Biochemist: What surface of the target does this antibody cover? The target is a ketosteroid isomerase-related protein from Pseudomonadota.

Target sequence: MSTEANVAVARQFYDCFSAGDLEGVMATMSEDARFRVPGKPDEFGSAGWYDKAKIRRLFELMISRLKNGLRMEVLSVLADGDRVALEVASDGELENGRRYNNEYFVLFTIANGKIKEVREYNDTLHAYKTWIED

Starting VH and VL: VH: QVQLVESGGGLIQPGGSLRLSCAASGFTIRGFEMSWVRQAPGKGLEWVSVIEFGGSTYYADSVKGRFTISRDNSKNTLYLQMNSLRAEDTAVYYCARVLFLDMTIEYWGQGTLVTVSS VL: QSALTQPPSASGSPGQSVTISCTGTSSNIGAYDYVSWYQQHPGKAPKLMIYEVSKRPSGVPDRFSGSKSGNTASLTVSGLQAEDEADYYCSSVGSDWTSVVFGGGTKLTVL

Predicted structure:
Amino acid sequence: MSTEANVAVARQFYDCFSAGDLEGVMATMSEDARFRVPGKPDEFGSAGWYDKAKIRRLFELMISRLKNGLRMEVLSVLADGDRVALEVASDGELENGRRYNNEYFVLFTIANGKIKEVREYNDTLHAYKTWIED
Amino acid sequence: QVQLVESGGGLIQPGGSLRLSCAASGFTIRGFEMSWVRQAPGKGLEWVSVIEFGGSTYYADSVKGRFTISRDNSKNTLYLQMNSLRAEDTAVYYCARVLFLDMTIEYWGQGTLVTVSS
Amino acid sequence: QSALTQPPSASGSPGQSVTISCTGTSSNIGAYDYVSWYQQHPGKAPKLMIYEVSKRPSGVPDRFSGSKSGNTASLTVSGLQAEDEADYYCSSVGSDWTSVVFGGGTKLTVL
């Protein structure tokens, strides 16, 4: 796959997420895909490597707590071969009234036109205050 | 290393109240989902309650309206407030750390005995 | 009454294998790969042995294994040792992911 085609797969992931199309998000991922959720393991019970089934469940939970979905905007792209790095911004409102507008740097590994691996980095304090804090 | 230490158990008459405490160490309780599980003497395990991210709480039907799960993040401590106690509430109560999205009990405390008897 | 059905007892001799069943419904064990197994020695707290059907936590020997077929999950203890004599409980996630359901427990005796 060309680098341009790999970038398109990574963008499709966020385009589907912004559209509220969970099935479209999951379709960009291979069956053996892994997704790294950020955080130190003794500070964040949510942190770690998720398989495709578990990350789907996290996305379902997030969507269920959002008032009108989550806009995910790709701000910049850096790509080389099968590796695609995206700078991303999110914006959404939770049903509990909290605003979630995080900033991300996400490294995708693409194989055979599908996402095989995702390494997500974000503002973990903002994520904590929005999703985890009582 | 993760440790959970329960306290506050004891003998109480029916209709009474008791508050159980669970002191956590080796992790920051505010970043985890936490649960209580009980075991009546000579019986099996029964889930009691969970506190999730964002502070939502859920209870088994047998205790709903009588028990309240809570935490004090500044003390790294989980609580179970038990009101209107009944003889069938007699059990060892375990504090539990729950694996996120799995509902698996990753770590158990050693338990504290609550006896409800006239 | 427990939501998941386990045999009340099982037994085997040292070095043998024993399998303990845990039968639920199409709404819990049949629907999800979130089955856990706990070992409990007398007077002790339970200990997690298997999660997500077949995964072992660090420190659990590989002679403990888990599997699932349809609505039934299984724990297999191979190379049975005296210290494996304990009660074993299965669990699954509840219907709305906000509760835990347990089996009634199986007393494993090592002969």

Structural biologist: With each chain numbered sequentially, it covers a target loop at D42–S46, a helix bearing K54, R57, L58, L61 and R65, and the C-terminal stretch from Y128 to D134. Nothing here is measured in a lab: structures and outcomes alike are computer predictions.

Biochemist: The first round combines VH R30K, VH F53Y and VL Y34K. How does it fare?

Structural biologist: The set is expected to hurt, so the starting design remains the running best. VH K30, in CDR-H1, rests against target Y128 as arginine does. VH Y53, in CDR-H2, adds hydrogen bonds to the backbone of target G45 and S46. In CDR-L1, VL K34 gives up tyrosine's packing on target R57 and only grazes K54. Lysine may suit that positive helix poorly, but no mutation is isolated.

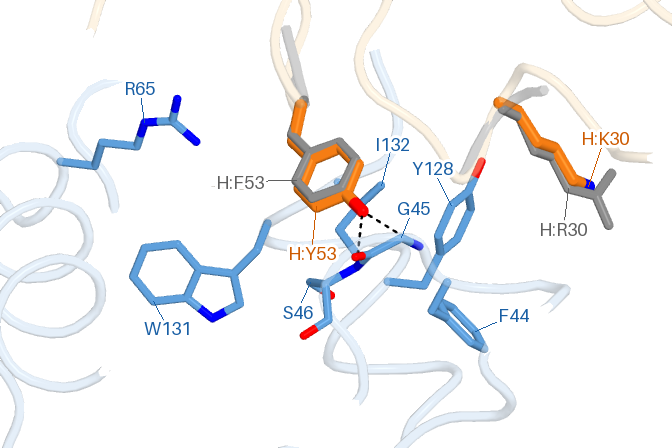
VH F53Y and R30K near target G45, S46 and Y128, with old side chains gray, new ones orange and target residues blue. Dashes in these pictures mark polar contacts in a single prediction; a bond that most other predictions lack is treated as absent in the text.

Biochemist: What about VH R30S alone?

Structural biologist: It is expected to help, and becomes the running best. Serine replaces arginine's packing against target Y128 with a hydrogen bond. VH F53 also shifts from target G45 toward L61 and R65, so the gain may come from the new bond or from the wider adjustment.

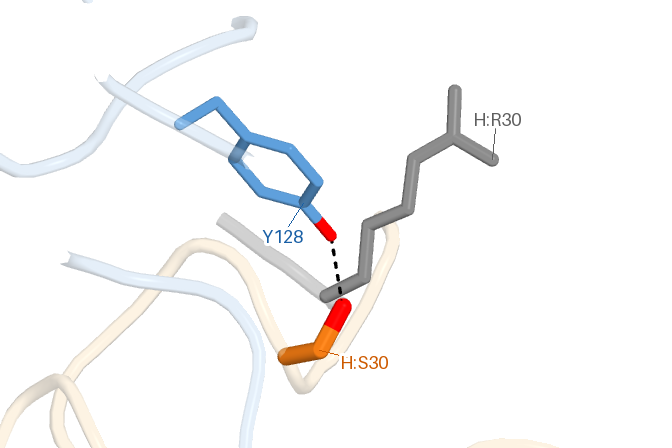
VH R30S beside target Y128.

Biochemist: And next door, VH G31L?

Structural biologist: That is expected to hurt. Leucine keeps glycine's backbone hydrogen bond with target G45 and adds packing on F44 and Y128, but VH F53 and S56 lose contacts with target R65. Bulk here may nudge the neighboring loop out of place.

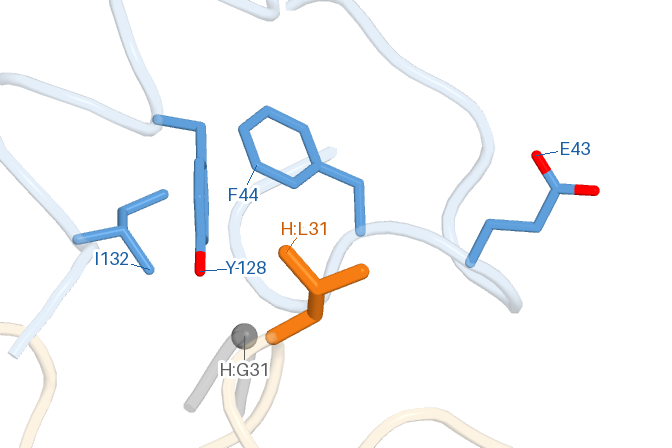
VH G31L near target E43, F44 and Y128.

Biochemist: What comes of VH G55L, VH L101V and VL Y34G together?

Structural biologist: They are expected to hurt badly. In CDR-H2, VH L55 leans on target D134 in place of a backbone hydrogen bond, and VH G54 loses its bond to target I132. In CDR-H3, VH V101 touches target Y50 and K54 instead of L58. VL G34 loses tyrosine's contacts, which in the running best are with target D51 and K54. Any of these could contribute.

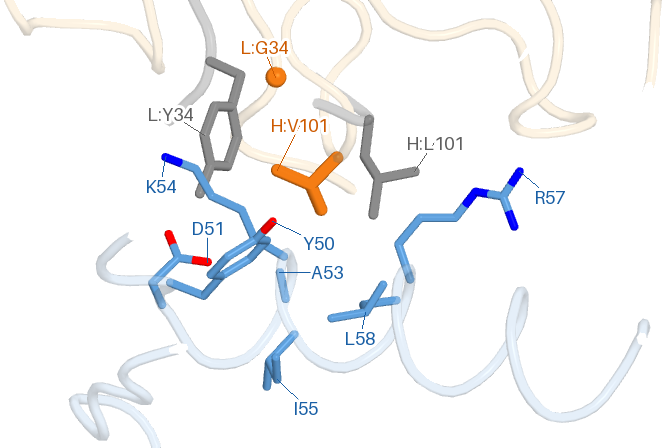
VH L101V and VL Y34G near target Y50, D51, K54 and L58.

Biochemist: How does VH F53I do?

Structural biologist: This mutation is expected to hurt. Isoleucine retains the backbone hydrogen bond to target R65 and the contact with I132, but loses phenylalanine's packing against L61 and R65. A shorter, branched side chain probably cannot span the same surface as a flat ring.

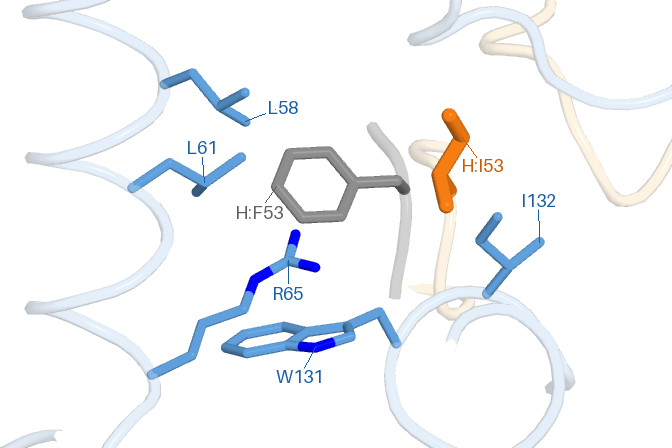
VH F53I among target L61, R65 and I132.

Biochemist: And VH L101I?

Structural biologist: Little change is expected, and the running best stands. Leucine lies against target L58, while isoleucine also reaches K54 and R57, whose long stems offer nonpolar surface. Contacts with target R65 are lost elsewhere, perhaps offsetting that.

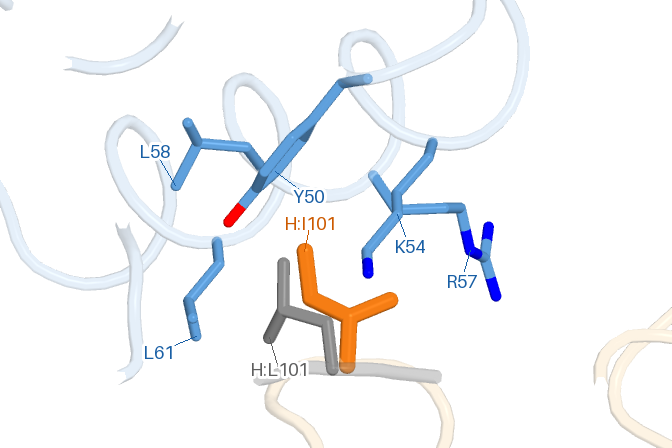
VH L101I beside target K54, R57 and L58.

Biochemist: This round has VH M103Q in CDR-H3, with VL V93L and W97G in CDR-L3. What is the prediction?

Structural biologist: The trio is expected to help, and all three carry forward. VH 103 has no lasting target contact either way, and VL L93 just brushes target R57. VL G97 gives up tryptophan's packing on target A53, K54 and R57, while VH F27 and T28 gain contacts with target D42. Removing the large ring may let the antibody settle differently, though no mutation can be credited alone.

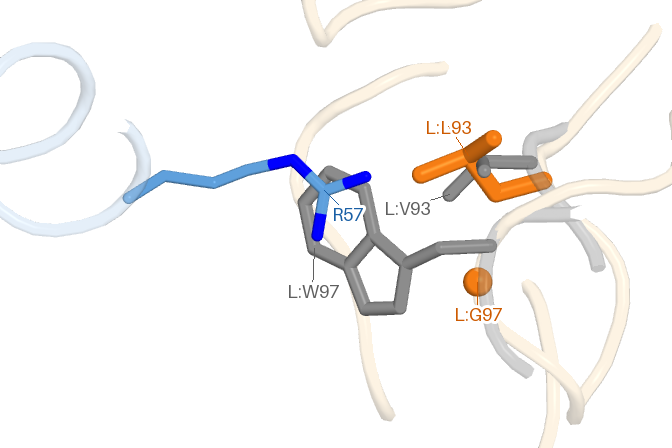
VL W97G and V93L near target R57, with the old binder laid onto the new pose.

Biochemist: What about VH S30R, VH G54D and VL N28D?

Structural biologist: Together they are expected to hurt a great deal. VH R30 loses serine's hydrogen bond to target Y128, and VL 28, in CDR-L1, stays clear of the target. VH D54 gains a salt bridge with target R65 but forfeits glycine's backbone bonds with W131 and I132. Framework VH R71 also loses its salt bridge to target D134. Glycine may permit a backbone shape that this end of the target needs.

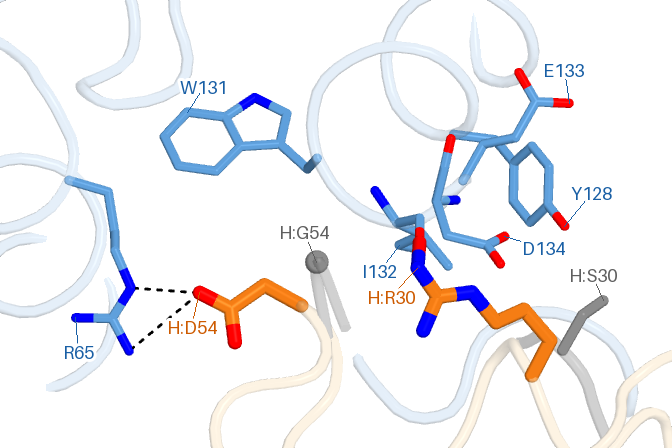
VH S30R and G54D near target R65, Y128, W131 and I132.

Biochemist: What does VH F53I do on this running best?

Structural biologist: Again it is expected to hurt. Here phenylalanine covers target G45, S46 and I132, and isoleucine keeps only I132 of those. Losing reach in both backgrounds suggests that the ring matters.

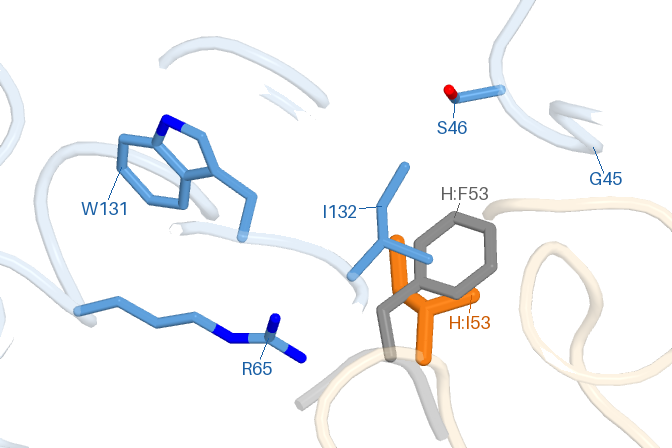
VH F53I near target G45, S46 and I132.

Biochemist: And VH S30N, G31S and D102T?

Structural biologist: The expected effect is roughly neutral, so none is kept. VH N30 moves its hydrogen bonding from target Y128 to I132 and D134, and VH S31 preserves the backbone bond with target G45. In CDR-H3, VH T102 loses aspartate's salt bridge with target K54. Gains and losses may cancel.

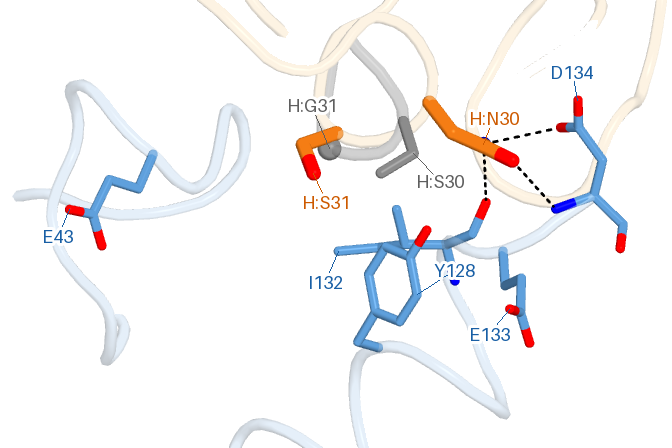
VH G31S and S30N near target Y128, I132 and D134.

Biochemist: How do VH G31N, L99Q and F100L fare?

Structural biologist: This combination is expected to hurt. VH N31 keeps the bond with target G45 and adds contacts with E43 and F44. In CDR-H3, VH 99 only skims target K54 either way. VH L100 still touches target S46, but loses phenylalanine's packing on L58 and L61 and its backbone bond to K54. Uncovering those leucines is a plausible cost, though the larger residue at VH 31 could also matter.

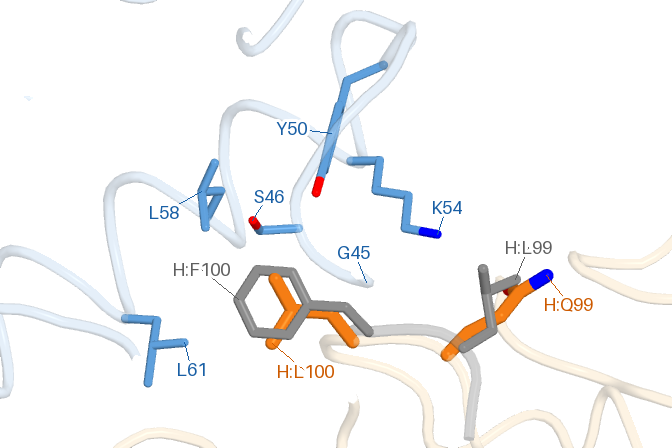
VH F100L and L99Q near target S46, K54, L58 and L61.

Biochemist: What about VH F32W, in CDR-H1?

Structural biologist: It is expected to make little difference and is not kept. Tryptophan lies along target D42, F44 and G45 as phenylalanine does, though it misses E43. This loop seems to accept either ring.

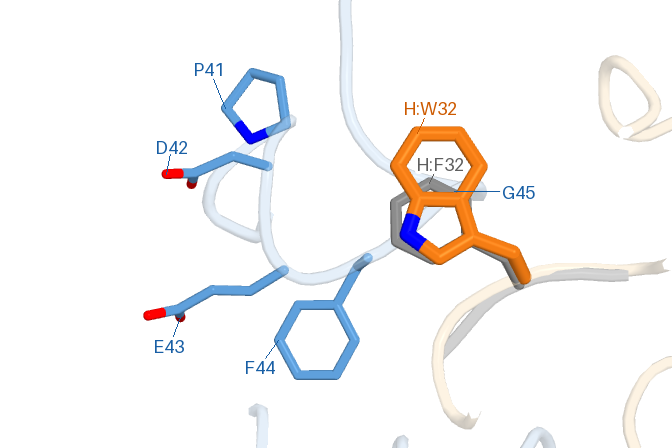
VH F32W against the target loop from P41 to G45.

Biochemist: And VH G31K, F53Y and G55D together?

Structural biologist: They are expected to hurt severely. VH K31 keeps the bond with target G45 but adds bulk against E43, F44 and Y128. VH Y53 bonds to the backbone of target G45 and S46 while losing its backbone bond to R65. Where glycine hardly meets target D134, VH D55 puts a negative charge beside another. Repulsion and crowding are both plausible causes.

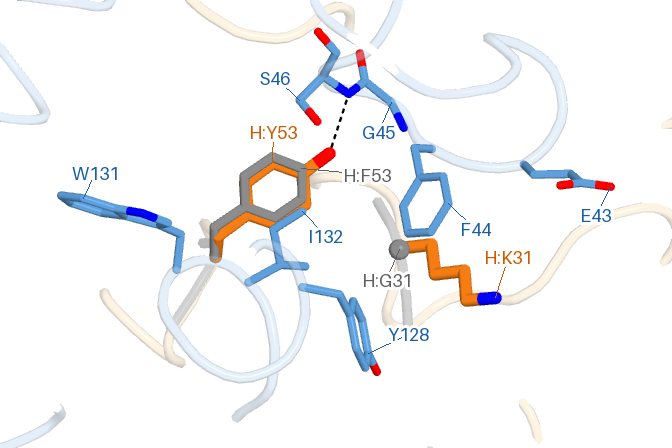
VH F53Y and G31K near target F44, G45, S46 and Y128.

Biochemist: What does VH S30R do by itself?

Structural biologist: No real change is expected, and serine stays. Arginine rests on target Y128 without the hydrogen bond, so serine's earlier advantage apparently depends on the background. This also points toward VH G54D, or possibly VL N28D, in the earlier round that combined them with this mutation.

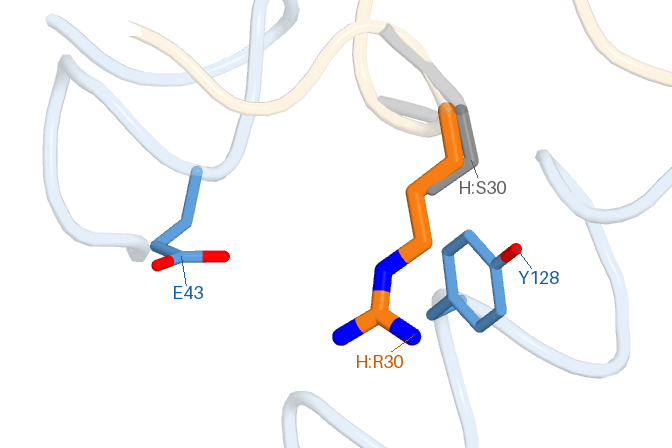
VH S30R near target E43 and Y128.

Biochemist: How about VH D102E?

Structural biologist: It is expected to help, giving a new running best. Glutamate keeps aspartate's salt bridge with target K54 and also packs against that lysine. Its extra methylene probably allows a closer fit, even as VH F27 and T28 lose contacts with target D42.

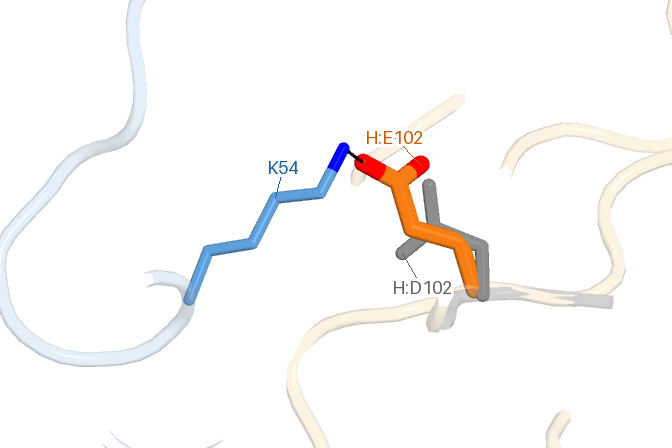
VH D102E beside target K54.

Biochemist: Which design is best overall?

Structural biologist: The one carrying VH R30S, D102E and M103Q with VL V93L and W97G. It is predicted to be far better than the start, with a confidently modelled interface.

Final VH and VL: VH: QVQLVESGGGLIQPGGSLRLSCAASGFTISGFEMSWVRQAPGKGLEWVSVIEFGGSTYYADSVKGRFTISRDNSKNTLYLQMNSLRAEDTAVYYCARVLFLEQTIEYWGQGTLVTVSS VL: QSALTQPPSASGSPGQSVTISCTGTSSNIGAYDYVSWYQQHPGKAPKLMIYEVSKRPSGVPDRFSGSKSGNTASLTVSGLQAEDEADYYCSSLGSDGTSVVFGGGTKLTVL

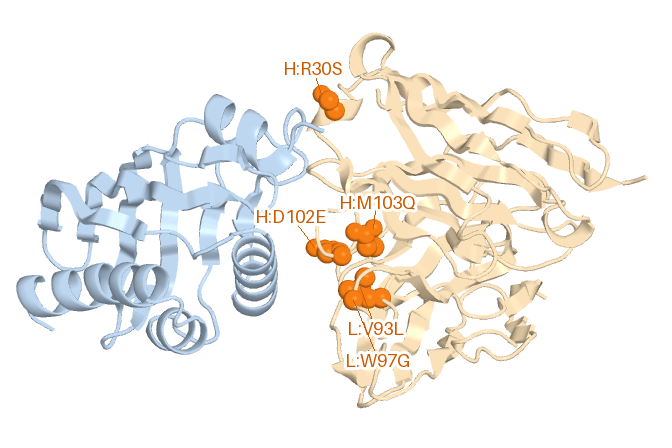
The final complex, with the target pale blue, the binder pale orange and side chains that differ from the start as orange spheres.

Biochemist: So what does this target want from a binder?

Structural biologist: The predictions favor an interface carried mainly by VH, with aromatic rings at VH 32 along the target's D42–G45 loop and at VH 53 between S46 and I132. Phenylalanine at VH 100 and leucine or isoleucine at VH 101 cover the nonpolar face of the target helix, although VH 100 is never varied alone.

They also favor complementary charges: glutamate at VH 102 for target K54, alongside the unchanged pairs of VH E52 with target R65 and VH R71 with target D134. Small residues suit VH 31 and apparently VH 54, where the backbone does the bonding, while VH 30 is fairly tolerant. Tryptophan is dispensable at VL 97, at least with its companion mutations.

They argue against bulk at VH 31 and losing the ring at VH 53. Less certainly, since these come only in combinations, they disfavor aspartate at VH 54 or 55 and replacing VL Y34. An added contact is no sure gain when it displaces others.